# Mutating a helical minibinder against ribosome hibernation promoting factor

The starting design was a 93-residue minibinder that laid its third and fourth helices against the target, ribosome hibernation promoting factor from Bacteroidota. All structures and binding outcomes described here were predicted computationally rather than measured.

Target sequence: MNVQIQSVKFDADSKLIEFVEHKLNKLDRFAERATGADVILKLDKDFEKGNKVATVTIHVPGEELVAECRAKTFEEAIDETIEALKRQIEKFKEKCCAK

Starting binder: SILKKRIIEALRKVQSPKAMEETQKNIDRLLRKFDKIAKEPSKKRRIEDYEDAVLAFLYKVEFGGYKSYEKSEKFAKMAFKAIKEYADELANN

Co-folded model of the target and the binder:
Amino acid sequence: MNVQIQSVKFDADSKLIEFVEHKLNKLDRFAERATGADVILKLDKDFEKGNKVATVTIHVPGEELVAECRAKTFEEAIDETIEALKRQIEKFKEKCCAK
Amino acid sequence: SILKKRIIEALRKVQSPKAMEETQKNIDRLLRKFDKIAKEPSKKRRIEDYEDAVLAFLYKVEFGGYKSYEKSEKFAKMAFKAIKEYADELANN
């Protein structure tokens, strides 16, 4: 699947970019009908629950699946968004199989 | 400058002398960015741009990578508050 990563108003290091690409490429095998993913990484000024925010949009036929999580590291935020997206992918698969 | 001294003082509590050398380069970049932000005529945009610059700076100087949560979080909160207070003074002047 095609992965695009954007960091908003900061420069994400190469190890973080590689981590995100790796995690989304693994998700590709779970989401066989996904054509692409857009990842947005943001830094927030509220540190209480962590200031690293990740939003992931997965493009599937006929719709977009979106999840957003915040954490103390981008890696944790990405892992949490992927788990939320897996649940959405399961629902998408159910809709496709019921027809 | 007074801002540079404040930032160095806050960071000496949490960084080694070797880490401070790289951090001083990042402080100099932040201060140059502050000089550019000060030229923005909109107070609202200046405040937003100062906050964004401080957040990006803290990301660069963050201690210990993704496995060093406790010290990195405390450092980020303390540094952001101190630097933001100074940036607010600049935006109001």

On binder helix 3, Leu55, Ala56 and Tyr59 covered a largely hydrophobic patch including target Phe10, Leu43, Phe47 and Phe74. Around them, binder Glu51, Asp52 and Glu62 paired with target Lys45, Lys9 and Lys52, respectively, while helix 4 leaned mainly on target Phe47. Each step mutated the parent, meaning the best binder so far, and was compared with it.

## Step 1: Tyr69→Gln

Tyr69→Gln, in helix 4, ranked level with the parent and was not kept. Glutamine gave up the ring's packing against target Thr73, suggesting that this contact contributed little.

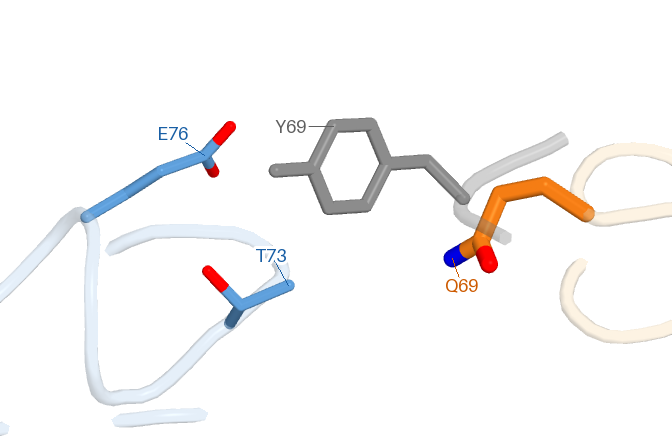
Tyr69→Gln, with the old side chain in gray, the new one in orange, and target Thr73 and Glu76 in blue. These views use one predicted model apiece and draw its polar contacts as dashes; the text follows the consensus of the predictions, so the two can differ.

## Step 2: Phe63→Arg

Phe63→Arg, in helix 3, ranked higher and became the parent. Phenylalanine had found no lasting partner, whereas arginine formed salt bridges with target Asp13 and Glu75. A long, positive side chain probably suited this acidic edge of the hydrophobic patch.

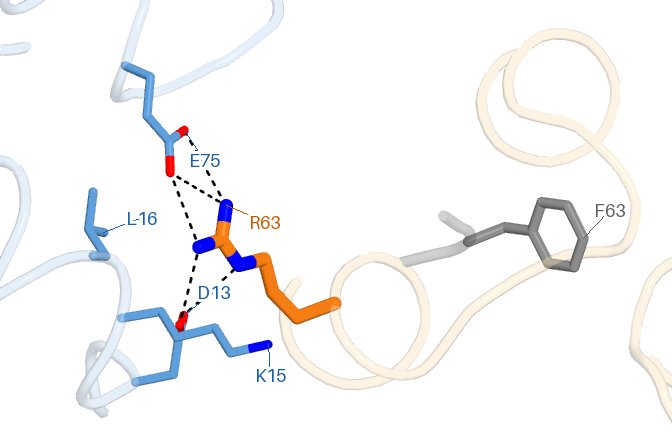
Phe63→Arg near target Asp13, Lys15, Leu16 and Glu75, with the old binder superposed on the new pose.

## Step 3: Leu58→Ile

Leu58→Ile left the ranking essentially unchanged, so leucine stayed in helix 3. Isoleucine rested against target Phe47, which leucine had only grazed, but the closer fit brought no evident benefit.

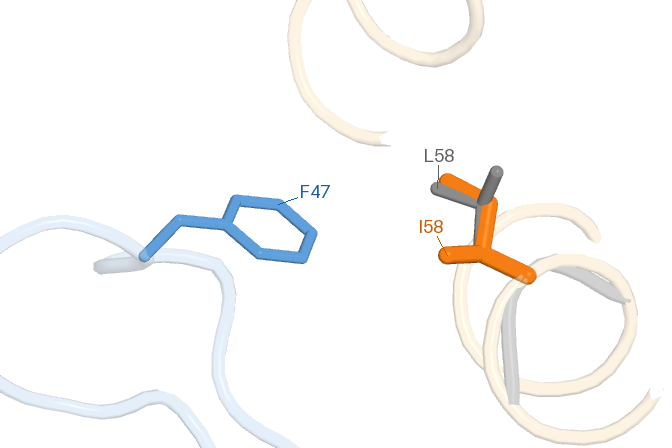
Leu58→Ile beside target Phe47.

## Step 4: Thr23→Val

With Thr23→Val the design ranked higher, and valine was carried forward. Neither residue at this helix 2 position engaged the target, so the contacts offer no explanation. Replacing a hydroxyl with a methyl may have improved the binder's own packing.

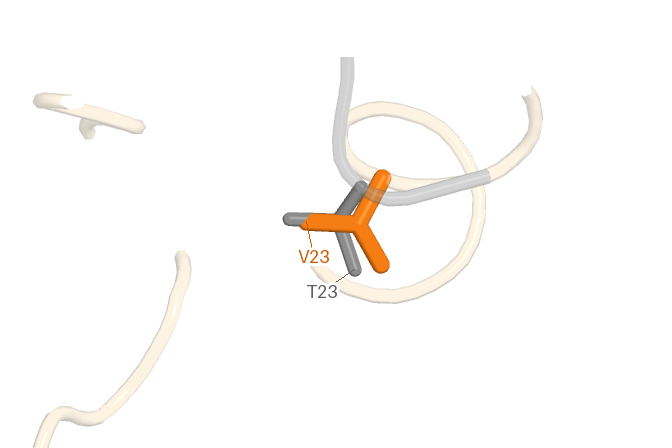
Thr23→Val, with no target residue nearby.

## Step 5: Arg29→Lys

Arg29→Lys, also in helix 2, ranked lower and was dropped. Neither side chain held on to the target, and elsewhere binder Glu73 gained packing against target Lys72. Neither observation accounts for the decline.

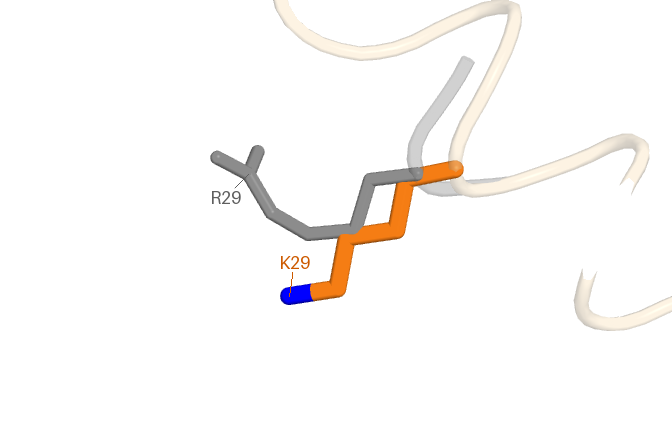
Arg29→Lys, with no target residue close enough to show.

## Step 6: Glu62→Asp

The helix 3 mutation Glu62→Asp ranked far lower. Glutamate had formed a salt bridge with target Lys52, which aspartate scarcely reached. Since the charge was unchanged, the missing methylene was the likely problem.

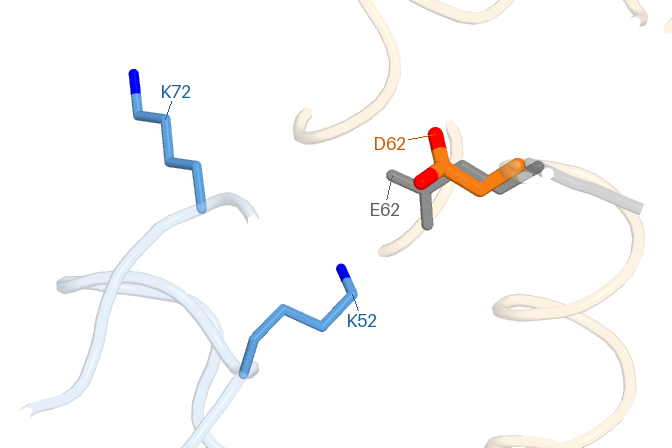
Glu62→Asp with target Lys52 and Lys72.

## Step 7: Tyr66→Asn

Tyr66→Asn, in the loop between helices 3 and 4, ranked lower. Neither residue had a persistent target contact, and binder Glu73 again picked up packing on target Lys72, leaving the result unexplained.

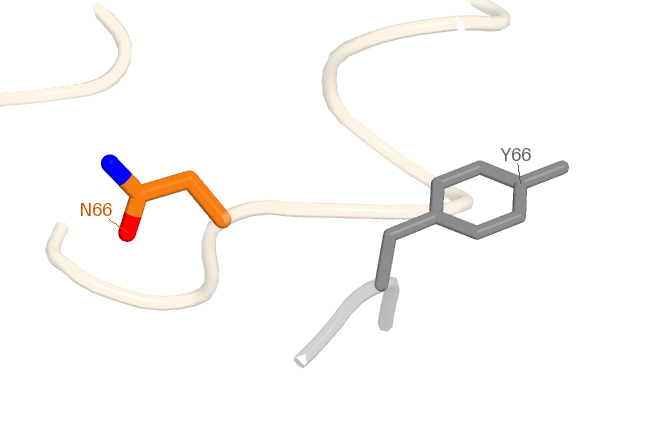
Tyr66→Asn, with the old binder superposed on the new pose and no target residue nearby.

## Step 8: Tyr59→Leu

After Tyr59→Leu, in helix 3, the design ranked lower. Leucine still touched target Phe10, Leu43 and Phe74, but lost the packing on Lys52 and the hydrogen bond to Asp13. Binder Arg63 gained packing on target Asp13 without making up the difference. Hydrophobicity alone was apparently insufficient here.

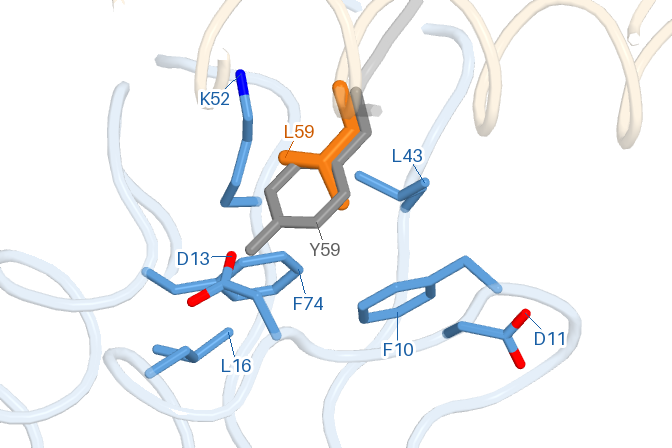
Tyr59→Leu among target Phe10, Asp13, Leu43, Lys52 and Phe74.

## Step 9: Glu51→Gln/Tyr59→Trp/Ala76→Met

Together, Glu51→Gln/Tyr59→Trp/Ala76→Met ranked far below the parent. Neutral Gln51 lost the salt bridge to target Lys45. Trp59 kept tyrosine's packing partners and added target Leu16, but hydrogen-bonded to the backbone of target Asp11 in place of Asp13. On helix 4, Met76 only brushed target Phe47, where alanine had packed. The loss cannot be assigned to any one mutation.

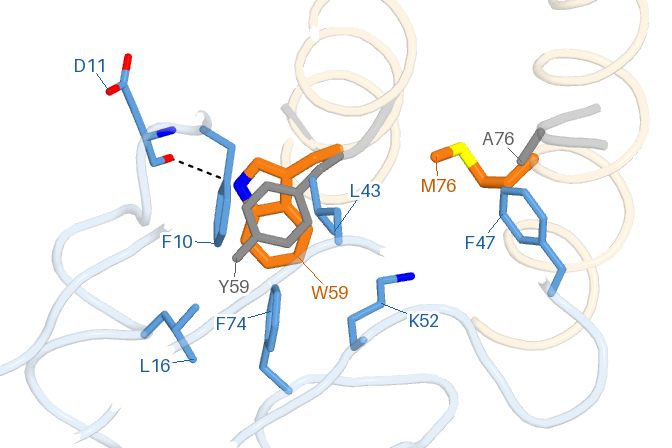
Tyr59→Trp and Ala76→Met with target residues including Phe10, Asp11, Leu16 and Phe47.

## Step 10: Arg63→Phe

The reversion Arg63→Phe ranked far lower, and arginine stayed. The salt bridges to target Asp13 and Glu75 disappeared with nothing in their place, supporting the idea that this acidic edge needs a polar partner.

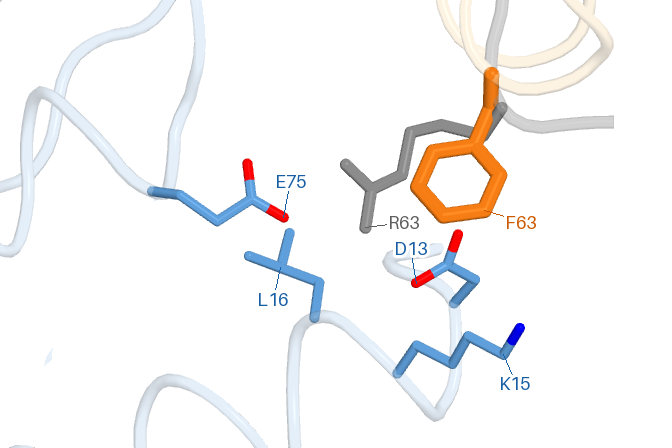
Arg63→Phe near target Asp13, Lys15, Leu16 and Glu75.

## Step 11: Leu55→Tyr/Ala56→Leu/Glu62→Ala

Leu55→Tyr/Ala56→Leu/Glu62→Ala, all in helix 3, ranked far lower, and the binder could not be placed reliably. In the parent, Leu55 had lain against target Leu43, Asp44, Lys45 and Phe47, Ala56 had touched target Phe10, and Glu62 had paired with target Lys52. Crowding by larger side chains and loss of the charge pair are both plausible causes, but they were not separated.

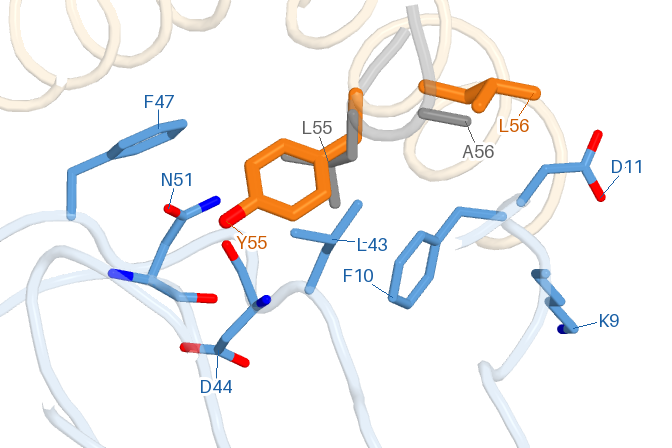
Leu55→Tyr and Ala56→Leu superposed on the parent's pose, near target Lys9, Phe10, Leu43, Asp44 and Phe47.

## Step 12: Asn26→Glu/Lys71→Asn/Asp88→Ala

Asn26→Glu/Lys71→Asn/Asp88→Ala ranked higher, and all three passed into the parent. Position 26 in helix 2 and positions 71 and 88 in helix 4 had no stable target contact before or after. Binder Tyr59, however, gained packing on target Leu16 and a hydrogen bond to the backbone of target Asp13. The set may have adjusted the binder's seating indirectly, though no single mutation can be credited.

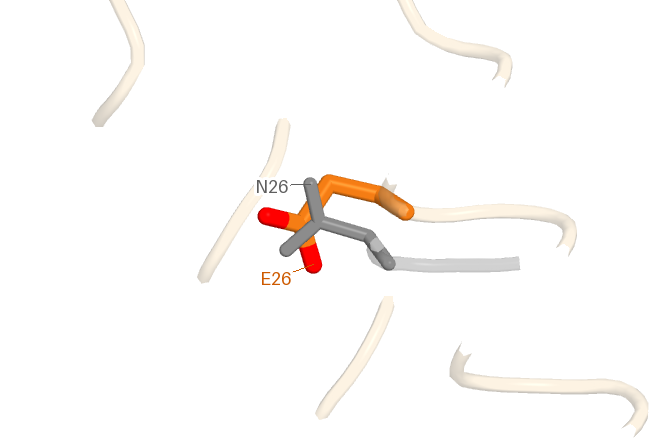
Asn26→Glu, with no target residue in range.

## Step 13: Arg63→Tyr

Arg63→Tyr ranked about even with the parent and was not adopted. In place of arginine's salt bridges to target Asp13 and Glu75, tyrosine packed against target Phe74 and Glu75, hydrogen-bonding to Glu75 and the Phe74 backbone. Binder Leu55 meanwhile lost touch with target Phe47. Positive charge thus seemed dispensable if other polar contacts and packing replaced it.

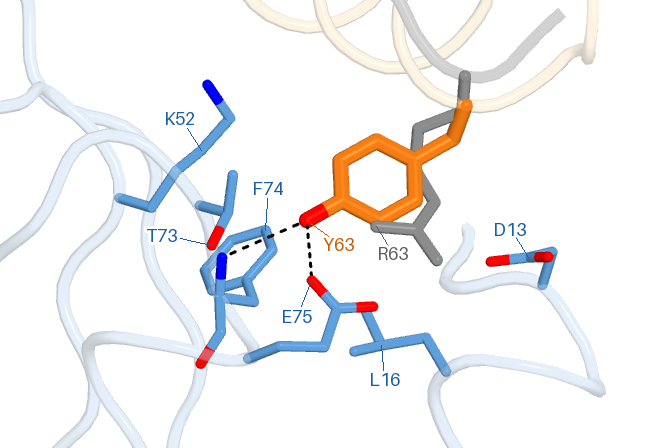
Arg63→Tyr with target residues including Asp13, Phe74 and Glu75.

## Step 14: Glu51→Lys

The charge reversal Glu51→Lys, in helix 3, ranked far lower. Both the packing and the salt bridge with target Lys45 vanished, and binder Leu55 came away from target Asp44. Like charges probably repelled, and the result agrees with step 9 in suggesting a need for an acid here.

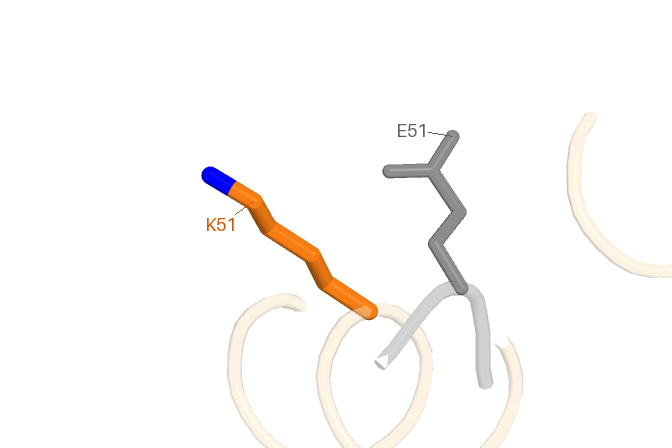
Glu51→Lys, with the old binder superposed on the new pose and no target residue near enough to draw.

## Step 15: Arg63→Pro

With Arg63→Pro, the design ranked far lower. Proline lost the links to target Asp13 and Glu75, and binder Tyr59 gave up its contacts with target Leu16 and the Asp13 backbone. New contacts from binder Ala56, Glu73 and Lys77 did not compensate. Lacking a backbone amide hydrogen, proline may also have distorted helix 3.

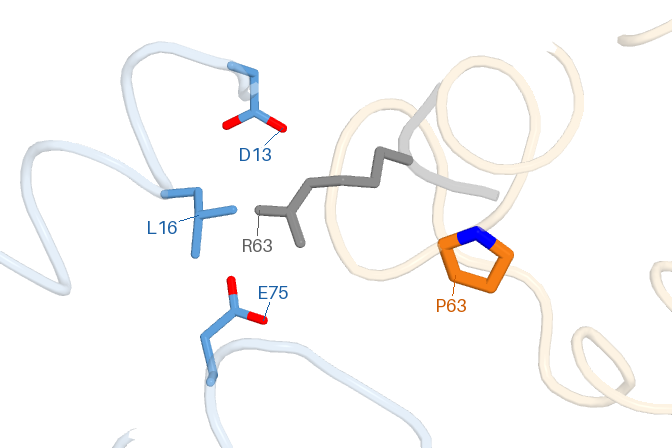
Arg63→Pro near target Asp13, Leu16 and Glu75.

## Step 16: Lys67→Leu

Lys67→Leu, in the loop before helix 4, ranked higher and was kept. Neither side chain engaged the target itself. However, binder Tyr69 now packed against target Phe47 and hydrogen-bonded to its backbone, while binder Ala56 regained target Phe10. The altered loop may have helped position the neighboring helices.

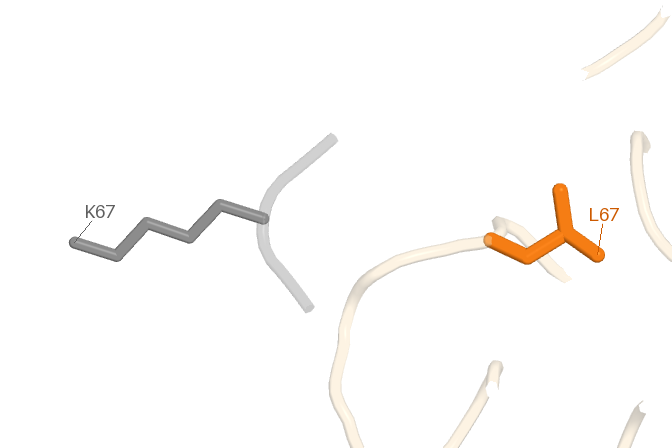
Lys67→Leu, with the old binder overlaid on the new pose and no target residue nearby.

## Step 17: Glu40→Ile

Glu40→Ile made no real difference to the ranking and was left behind. Neither residue, in the loop between helices 2 and 3, had a lasting target partner, consistent with a tolerant position.

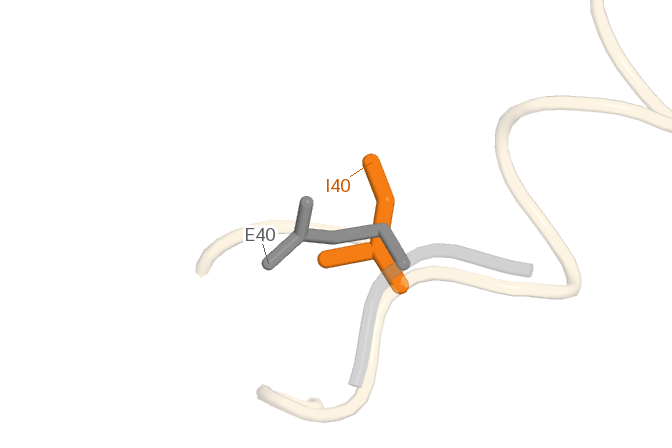
Glu40→Ile, with no target residue close by.

## Step 18: Arg29→Lys

Tried on the newer parent, Arg29→Lys ranked about the same and was not retained. Again, neither residue held a target contact. The decline in step 5 may have depended on that parent or reflected variation between predictions.

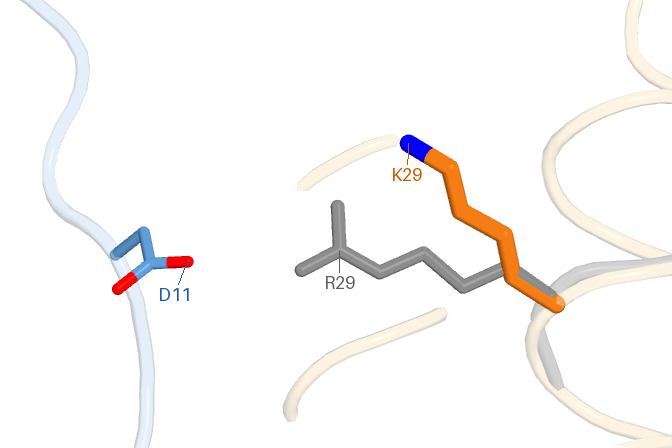
Arg29→Lys with target Asp11.

## Step 19: Arg45→Ile

Arg45→Ile ranked alongside the parent, which stayed in place. This position early in helix 3 made no sustained target contact with either side chain, so its charge apparently mattered little.

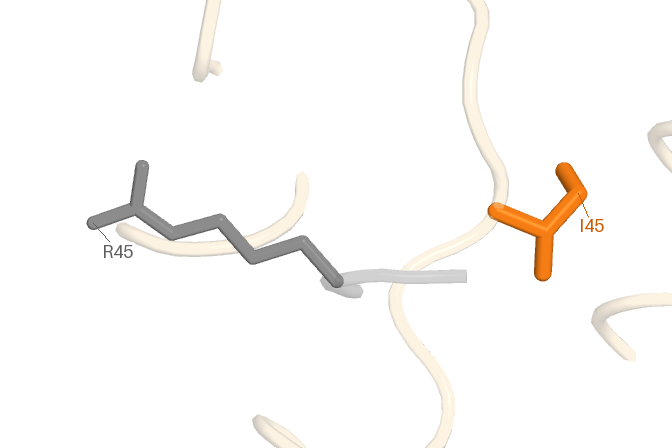
Arg45→Ile, with the old binder superposed on the new pose and no target residue in range.

## The final design and what the target favors

The best design came from step 16 and carried Thr23→Val/Asn26→Glu/Phe63→Arg/Lys67→Leu/Lys71→Asn/Asp88→Ala. It ranked far higher than the start, with a confidently predicted interface.

Final binder: SILKKRIIEALRKVQSPKAMEEVQKEIDRLLRKFDKIAKEPSKKRRIEDYEDAVLAFLYKVERGGYLSYENSEKFAKMAFKAIKEYAAELANN

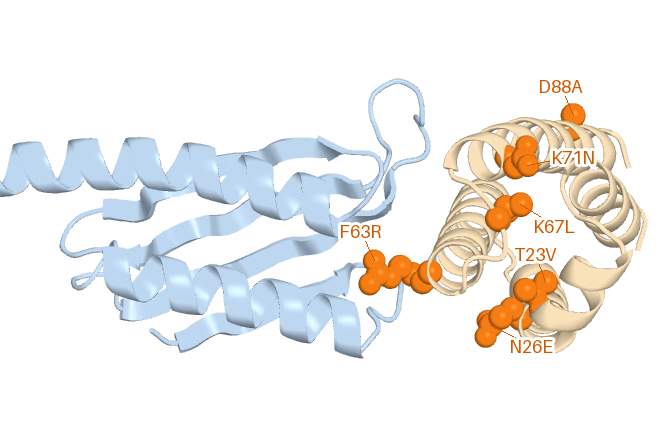
The final complex, with the target in pale blue, the binder in pale orange and side chains that differ from the start as orange spheres.

The predictions favor a hydrophobic center on binder helix 3: Leu55 against target Leu43 and Phe47, a small Ala56 against target Phe10, and Tyr59 packing among target Phe10, Leu16, Leu43 and Phe74 while hydrogen-bonding to Asp13. Around it they favor complementary charges: Glu51 for target Lys45, Glu62 with its full reach for target Lys52, and Asp52, which was never varied, for target Lys9. Binder position 63 did best with a large side chain capable of polar contacts to target Glu75, either arginine or tyrosine.

Helix 4 completed the modelled interface, with Tyr69, Glu73 and Ala76 around target Phe47, Glu70 paired with target Lys72, and Phe80 against target Lys45. Positions outside the interface also deserve attention, since most retained mutations lay there.

The predictions argue against reversing the charge at binder position 51, shortening Glu62, placing leucine at 59, phenylalanine or proline at 63, or asparagine at 66. Bulkier residues at 55, 56, 59 and 76 also warrant caution, although they were tested only in combinations.